The target was the deacetylase PdaC domain-containing protein from Anoxybacillus, possibly a single domain of it.

Target sequence: MFKQRNIWMMVLMLFILTAYSHPLHVTTKQIKYTNELMEVDLNIPIVSGSINQSFQRQVNRLLRKESLDLKREVEKQARENMAISKKEGFPYRLHAAVSNYEVTYNQHGILSIPVTLYGYTGGAHGMTVKVPNNFDFHTGKSLLLSDLFKKGTKYKQVIIDEVIAQIKKKTIYILTTPSLLCKRCRMINLII

Starting nanobody, numbered sequentially along the chain: QVQLVESGGGLVRPGGSLRLSCAASGSISRFSEMGWYRQAPGKQRELVARITSADITSYADSVKGRFTISRDNAKNAVYLQMNSLKPEDTAVYYCNALRFRLTLLEYWGQGTQVTVSS

All structures and outcomes here were computed by a model, and none was tested experimentally.

The first mutant carried L98R in the binder's CDR3, where the leucine had no consistent contact with the target. The substitution was predicted to be neutral. Arginine found no steady partner either, which probably explained the indifference, and the starting design remained the parent.

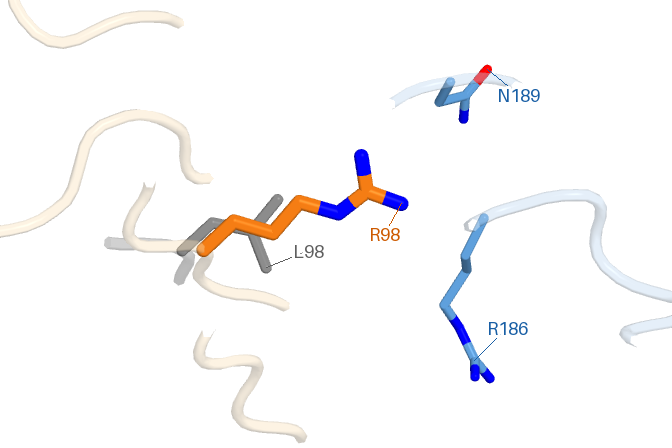
L98R near target R186 and N189, with the old side chain in gray, the new one in orange and target residues in blue. In every panel, a dashed line is a polar contact in that particular model; only those that persist from model to model count as bonds in the text.

Next, L98R was combined with A54V in CDR2 and T103R in CDR3. A54 had made a backbone hydrogen bond to target Q58 and rested against L62, while T103 only grazed target V129. Predicted affinity increased, and this mutant became the parent. V54 kept both contacts and also reached target R61, R103 stayed marginal, and the backbone of framework R45 gained a hydrogen bond to target K156. Valine's extra nonpolar surface against the helix was a plausible cause, although it was not separated from T103R.

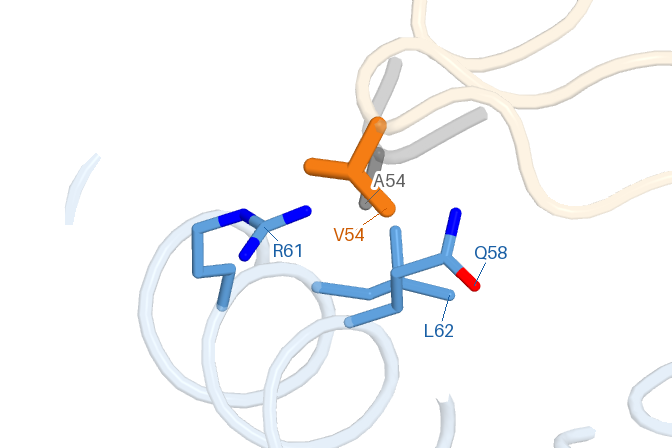
A54V with target Q58, R61 and L62.

D55E in CDR2 was paired with L102E in CDR3. D55 had brushed target Q58, whereas L102 lay against target E73, G119 and T121. The predicted effect was negative. The binder shifted, with E55 still peripheral and E102 leaving all three partners for target V129. A carboxylate may have been unwelcome beside E73, in a spot that had suited leucine.

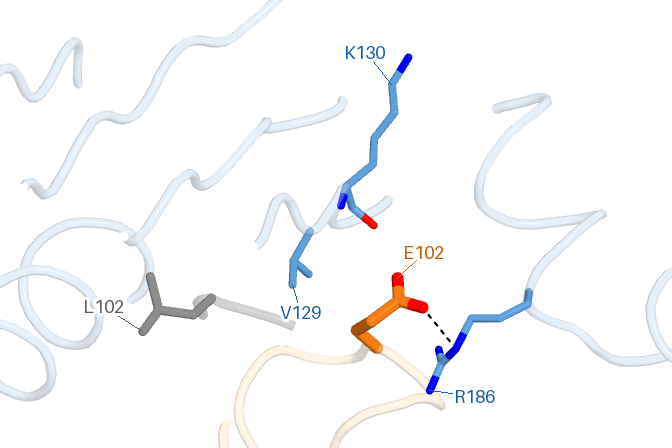
L102E with target V129, K130 and R186, the parent overlaid on the mutant's pose.

Another mutant combined S29N in CDR1, where serine lightly touched target K65, with L102I at the leucine contacting target E73, G119 and T121. The modelled interaction got much weaker. N29 made a backbone hydrogen bond to K65, but the pose moved and I102 ended up on target V129 and V131. Isoleucine is as hydrophobic as leucine but branches closer to the backbone, so shape may have mattered, though S29N could also have contributed.

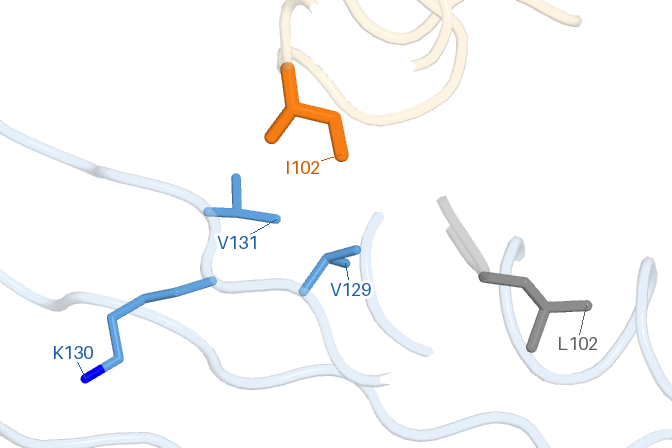
L102I with target V129, K130 and V131, the parent overlaid on the mutant's pose.

V54S changed only the CDR2 valine that sat against target R61 and L62 and hydrogen-bonded to Q58 through its backbone. It was predicted to be strongly deleterious, and the model could no longer place the binder reliably. Both alanine and valine had supported a complex, so the likely problem was a polar hydroxyl against L62, more than the smaller size.

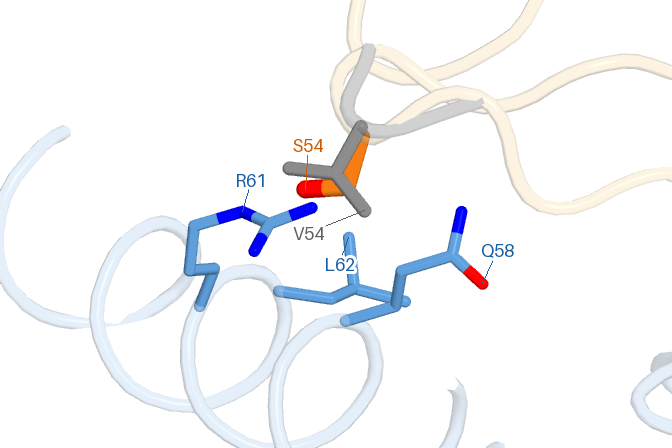
V54S with target Q58, R61 and L62, the mutant overlaid on the parent's pose.

S58G removed a CDR2 side chain that had hydrogen-bonded to the backbone of target S142 and contacted both S142 and L144. Predicted affinity rose, and the substitution was carried forward. Glycine itself hardly met those residues, but the binder's T57 gained another hydrogen bond to S142, R50 settled against target L144, and D61 reached target K151. Removing the side chain probably let its neighbours fit more closely, outweighing the bond that was lost.

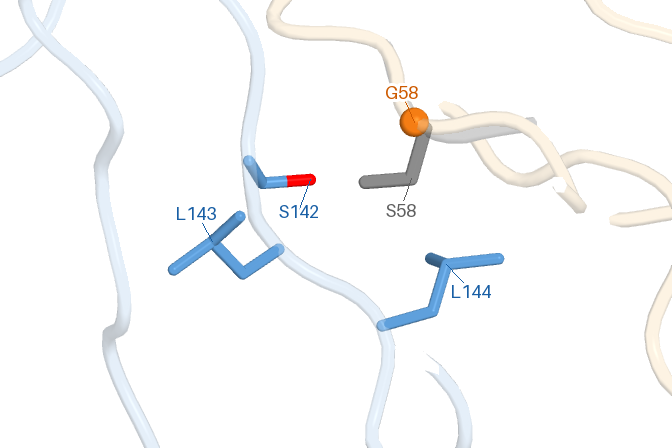
S58G with target S142, L143 and L144.

S53D and I56W were then made together in CDR2. S53 had leaned on target K65, and I56 had nestled among target F55, Q58, V59, L62 and S142. The predicted effect was strongly negative, with no trustworthy binding arrangement. Tryptophan was probably too large for such an enclosed site, but the aspartate could not be cleared of blame, even with a lysine nearby.

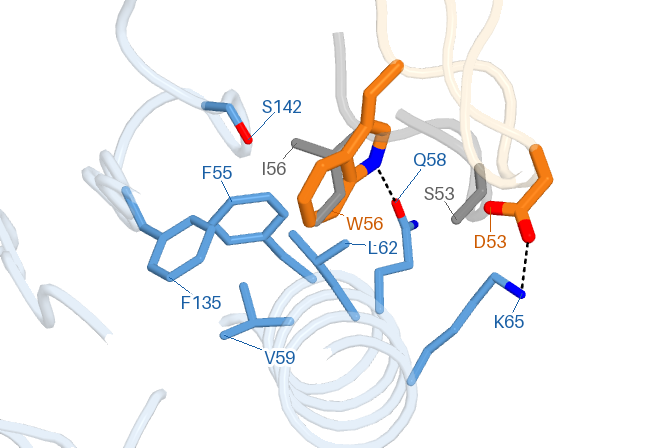
I56W and S53D with target F55, Q58, V59, L62, K65, F135 and S142.

The next mutant carried S29G, D55T and the reversion G58S. All three old residues had made only glancing contacts: S29 with target K65, D55 with Q58, and G58 with S142 and L144. Predicted affinity fell sharply, and the model did not settle on a pose. Reverting position 58 presumably gave back the earlier gain, but serine there had been compatible with a complex. S29G or D55T therefore probably added to the loss, perhaps by altering loop shape.

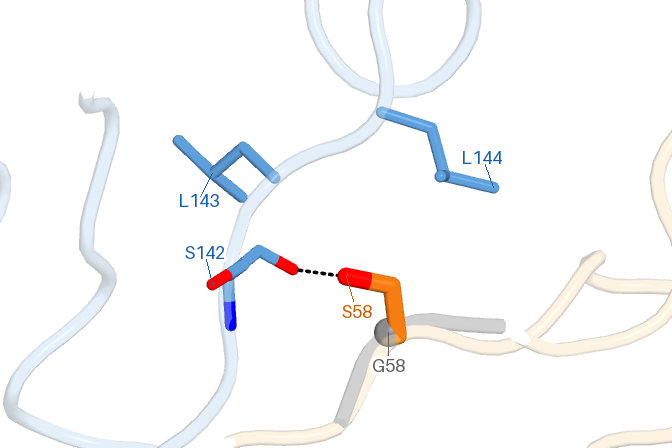
G58S with target S142, L143 and L144.

F100L replaced the CDR3 phenylalanine lying across target V129 and V131. The modelled interaction got weaker. Leucine contacted target L117 and V129 instead, and the neighbouring R101 of the binder traded its salt bridge with target D69 for one with E73. The loop seemed to have resettled, but these contacts did not clearly explain the loss.

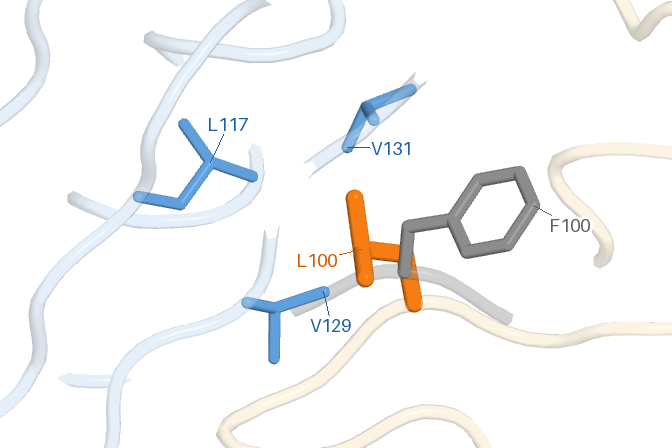
F100L with target L117, V129 and V131.

S29Y was tested alone, at the CDR1 serine that just reached target K65. Its predicted effect was negative and large. The binder adopted a different pose, with the tyrosine against target L62. That residue had been a partner of CDR2, so the bulky ring may have favored a competing, poorer arrangement. Evidently a lightly contacting position was not necessarily free to change.

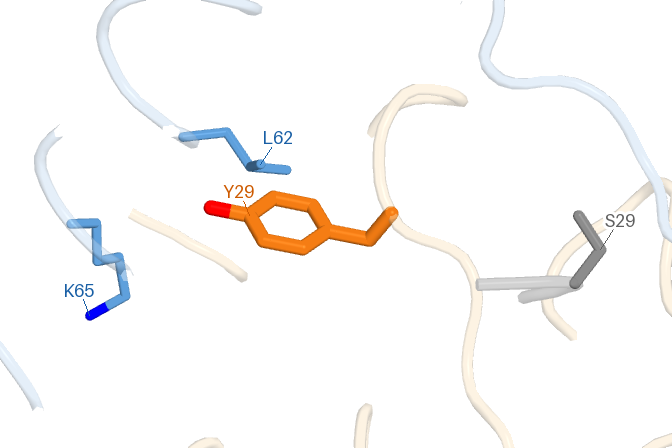
S29Y with target L62 and K65, the parent overlaid on the mutant's pose.

F100D put an aspartate in place of the ring that covered target V129 and V131. Predicted affinity decreased greatly. D100 kept only V131, and the binder's L102 lost its contacts with target E73 and T121. Placing a charge on this hydrophobic strand surface was probably costly, and the disturbance appeared to spread along CDR3.

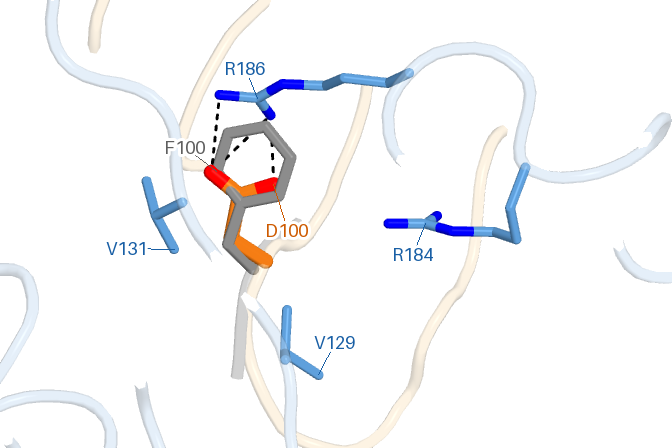
F100D with target V129, V131, R184 and R186.

R30S in CDR1 came with the reversion R98L and with R101D in CDR3. Neither R30 nor R98 had a stable partner, but R101 formed a salt bridge with target D69, lay against E73 and sat close to the like-charged K65. The combination was predicted to be neutral, so the parent was kept. Positions 30 and 98 still made no lasting contact, while D101 hydrogen-bonded to target Q77 and approached the negative E73. Each residue at 101 thus had both an attraction and a repulsion, and the salt bridge seemed dispensable.

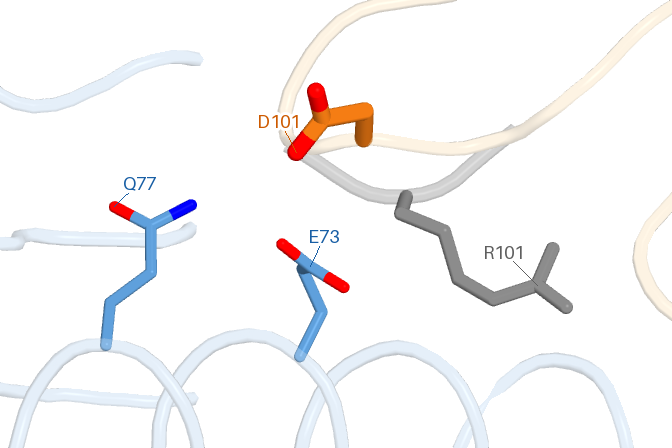
R101D with target E73 and Q77, the parent overlaid on the mutant's pose.

T52E and I56V in CDR2 were combined with R103D in CDR3. T52 had touched target L62, I56 had filled the site around target F55, Q58, V59, L62 and S142, and R103 had skimmed target M127 and V129. The mutant was predicted to be highly deleterious, and no dependable pose emerged. Glutamate would have brought a charge to L62 and valine might have underfilled the hydrophobic site, but the three effects could not be separated.

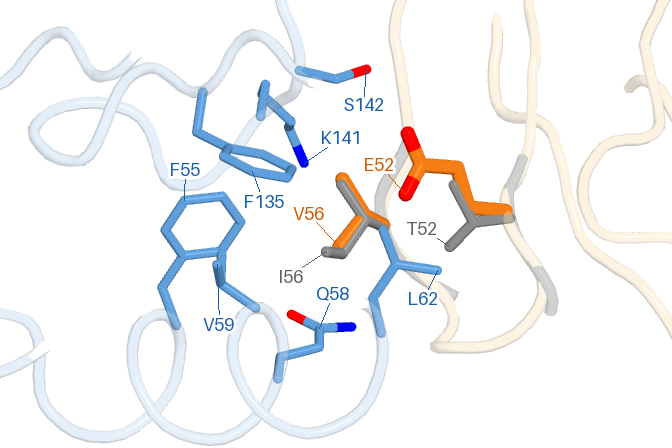
I56V and T52E with target F55, Q58, V59, L62, F135, K141 and S142, the mutant overlaid on the parent's pose.

F100A cut the phenylalanine on target V129 and V131 back to a methyl group. Predicted affinity was essentially unchanged, and the parent kept F100. Alanine made only faint contact with target L117, V129 and V131, while the binder's L102 picked up target L70, perhaps in compensation. The ring was therefore not essential in the model. The contacts did not show why alanine was tolerated when leucine was not, and a simple rule about size could not account for it.

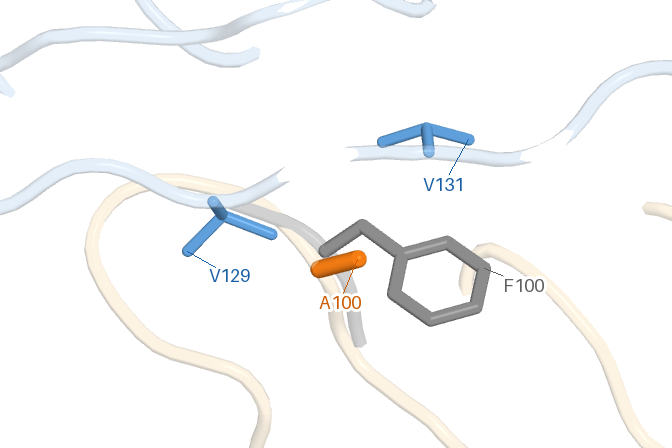
F100A with target V129 and V131.

A further mutant carried S29Q, Y59F in CDR2 and L102T. S29 had been at the edge of target K65, Y59 loosely adjoined target K141, L144 and D147, and L102 rested on target E73, G119 and T121. The modelled interaction became far weaker. Q29 made a backbone hydrogen bond to K65 and F59 resembled the tyrosine in its contacts, but T102 moved to target V129, and the binder's F100 lost both valines. Every replacement of L102 had abandoned the same site, suggesting that leucine fitted it particularly well, although none was tested alone.

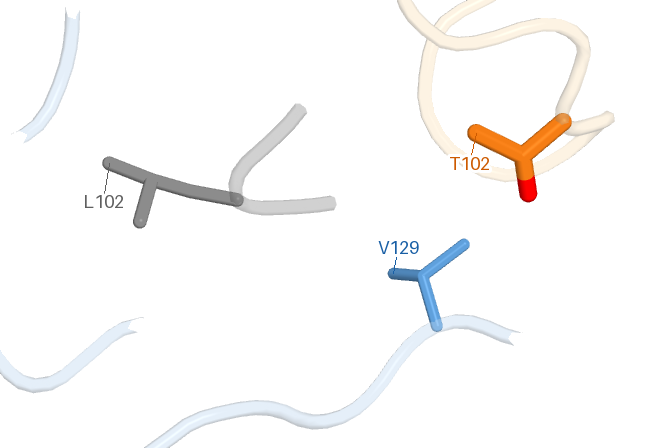
L102T with target V129, the parent overlaid on the mutant's pose.

R99H and R101G replaced two CDR3 arginines. R99 had formed a salt bridge with target E73, and R101 had one with target D69 while also lying near E73 and K65. The pair was predicted to be beneficial and became the new parent. H99 contacted D69 and hydrogen-bonded to E73, and G101 lightly touched target L70, E73, L117 and V129. The binder's L102 gained a backbone hydrogen bond to E73, F100 reached target P132, and L104 met V129. Smaller residues may have let the loop sit closer while removing the repulsion from K65, but neither substitution could be credited alone.

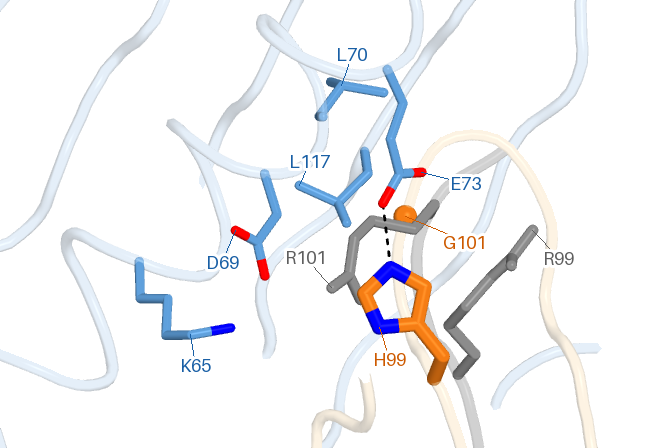
R101G and R99H with target K65, D69, L70, E73 and L117.

G101M and L104W were made in CDR3, where the glycine had grazed target L70, E73, L117 and V129 and the leucine had rested on V129. Predicted affinity dropped steeply. M101 took over contacts with target D69 and E73, the binder's H99 lost both, F100 came away from V129, and W104 only brushed that valine. The added bulk probably undid the close fit of the loop, with either substitution potentially responsible.

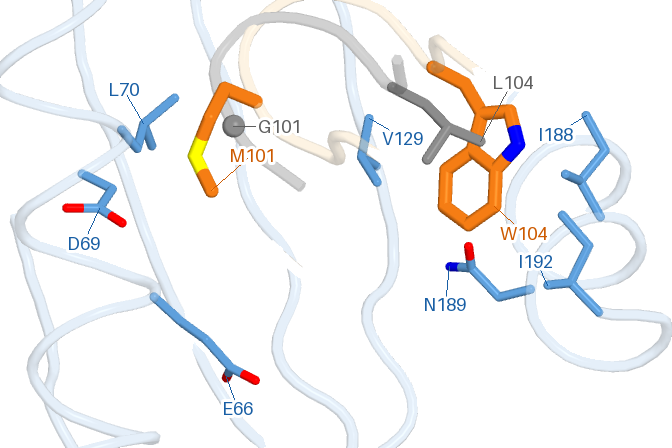
G101M and L104W with target E66, D69, L70, V129, I188, N189 and I192.

The best design overall was the R99H/R101G mutant, which also carried A54V, S58G, L98R and T103R. Its predicted affinity was far higher than that of the starting nanobody, and its interface was modelled with confidence.

Final sequence: QVQLVESGGGLVRPGGSLRLSCAASGSISRFSEMGWYRQAPGKQRELVARITSVDITGYADSVKGRFTISRDNAKNAVYLQMNSLKPEDTAVYYCNARHFGLRLLEYWGQGTQVTVSS

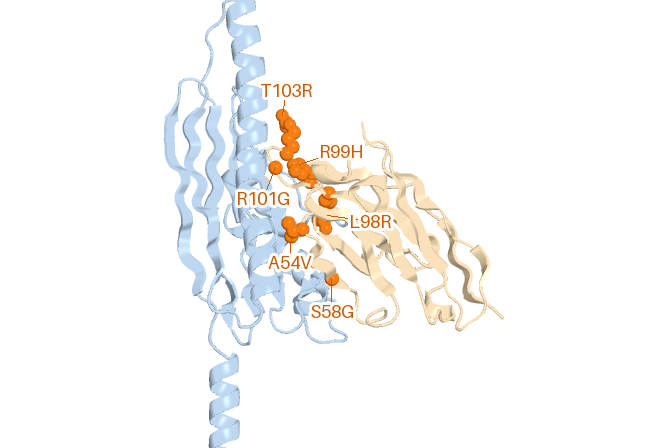
The final complex, with the target in pale blue, the binder in pale orange and side chains that differ from the start as orange spheres.

Overall, the predictions favored a close fit by CDR2 and CDR3. In CDR2, that meant an uncharged T52 and a small nonpolar residue at 54 against target L62, with isoleucine at 56 among target F55, Q58 and V59. Glycine at 58 suited the stretch where the binder's T57 paired with the backbone of target S142 and R50 met L144.

In CDR3, the favored arrangement had H99 and G101 beside target D69 and E73, L102 on target G119 and T121, and L104 on target V129. Phenylalanine or alanine served at 100, facing target V129 and V131. Salt bridges to the acidic helix were unnecessary, and position 98 accepted either leucine or arginine.

The clearest things to avoid were serine at binder position 54, aspartate or leucine at 100, and tyrosine at 29. With less certainty, because they were only tested in combinations, the predictions also argued against other replacements of S29, changes to I56 or L102, and added bulk at 101 and 104.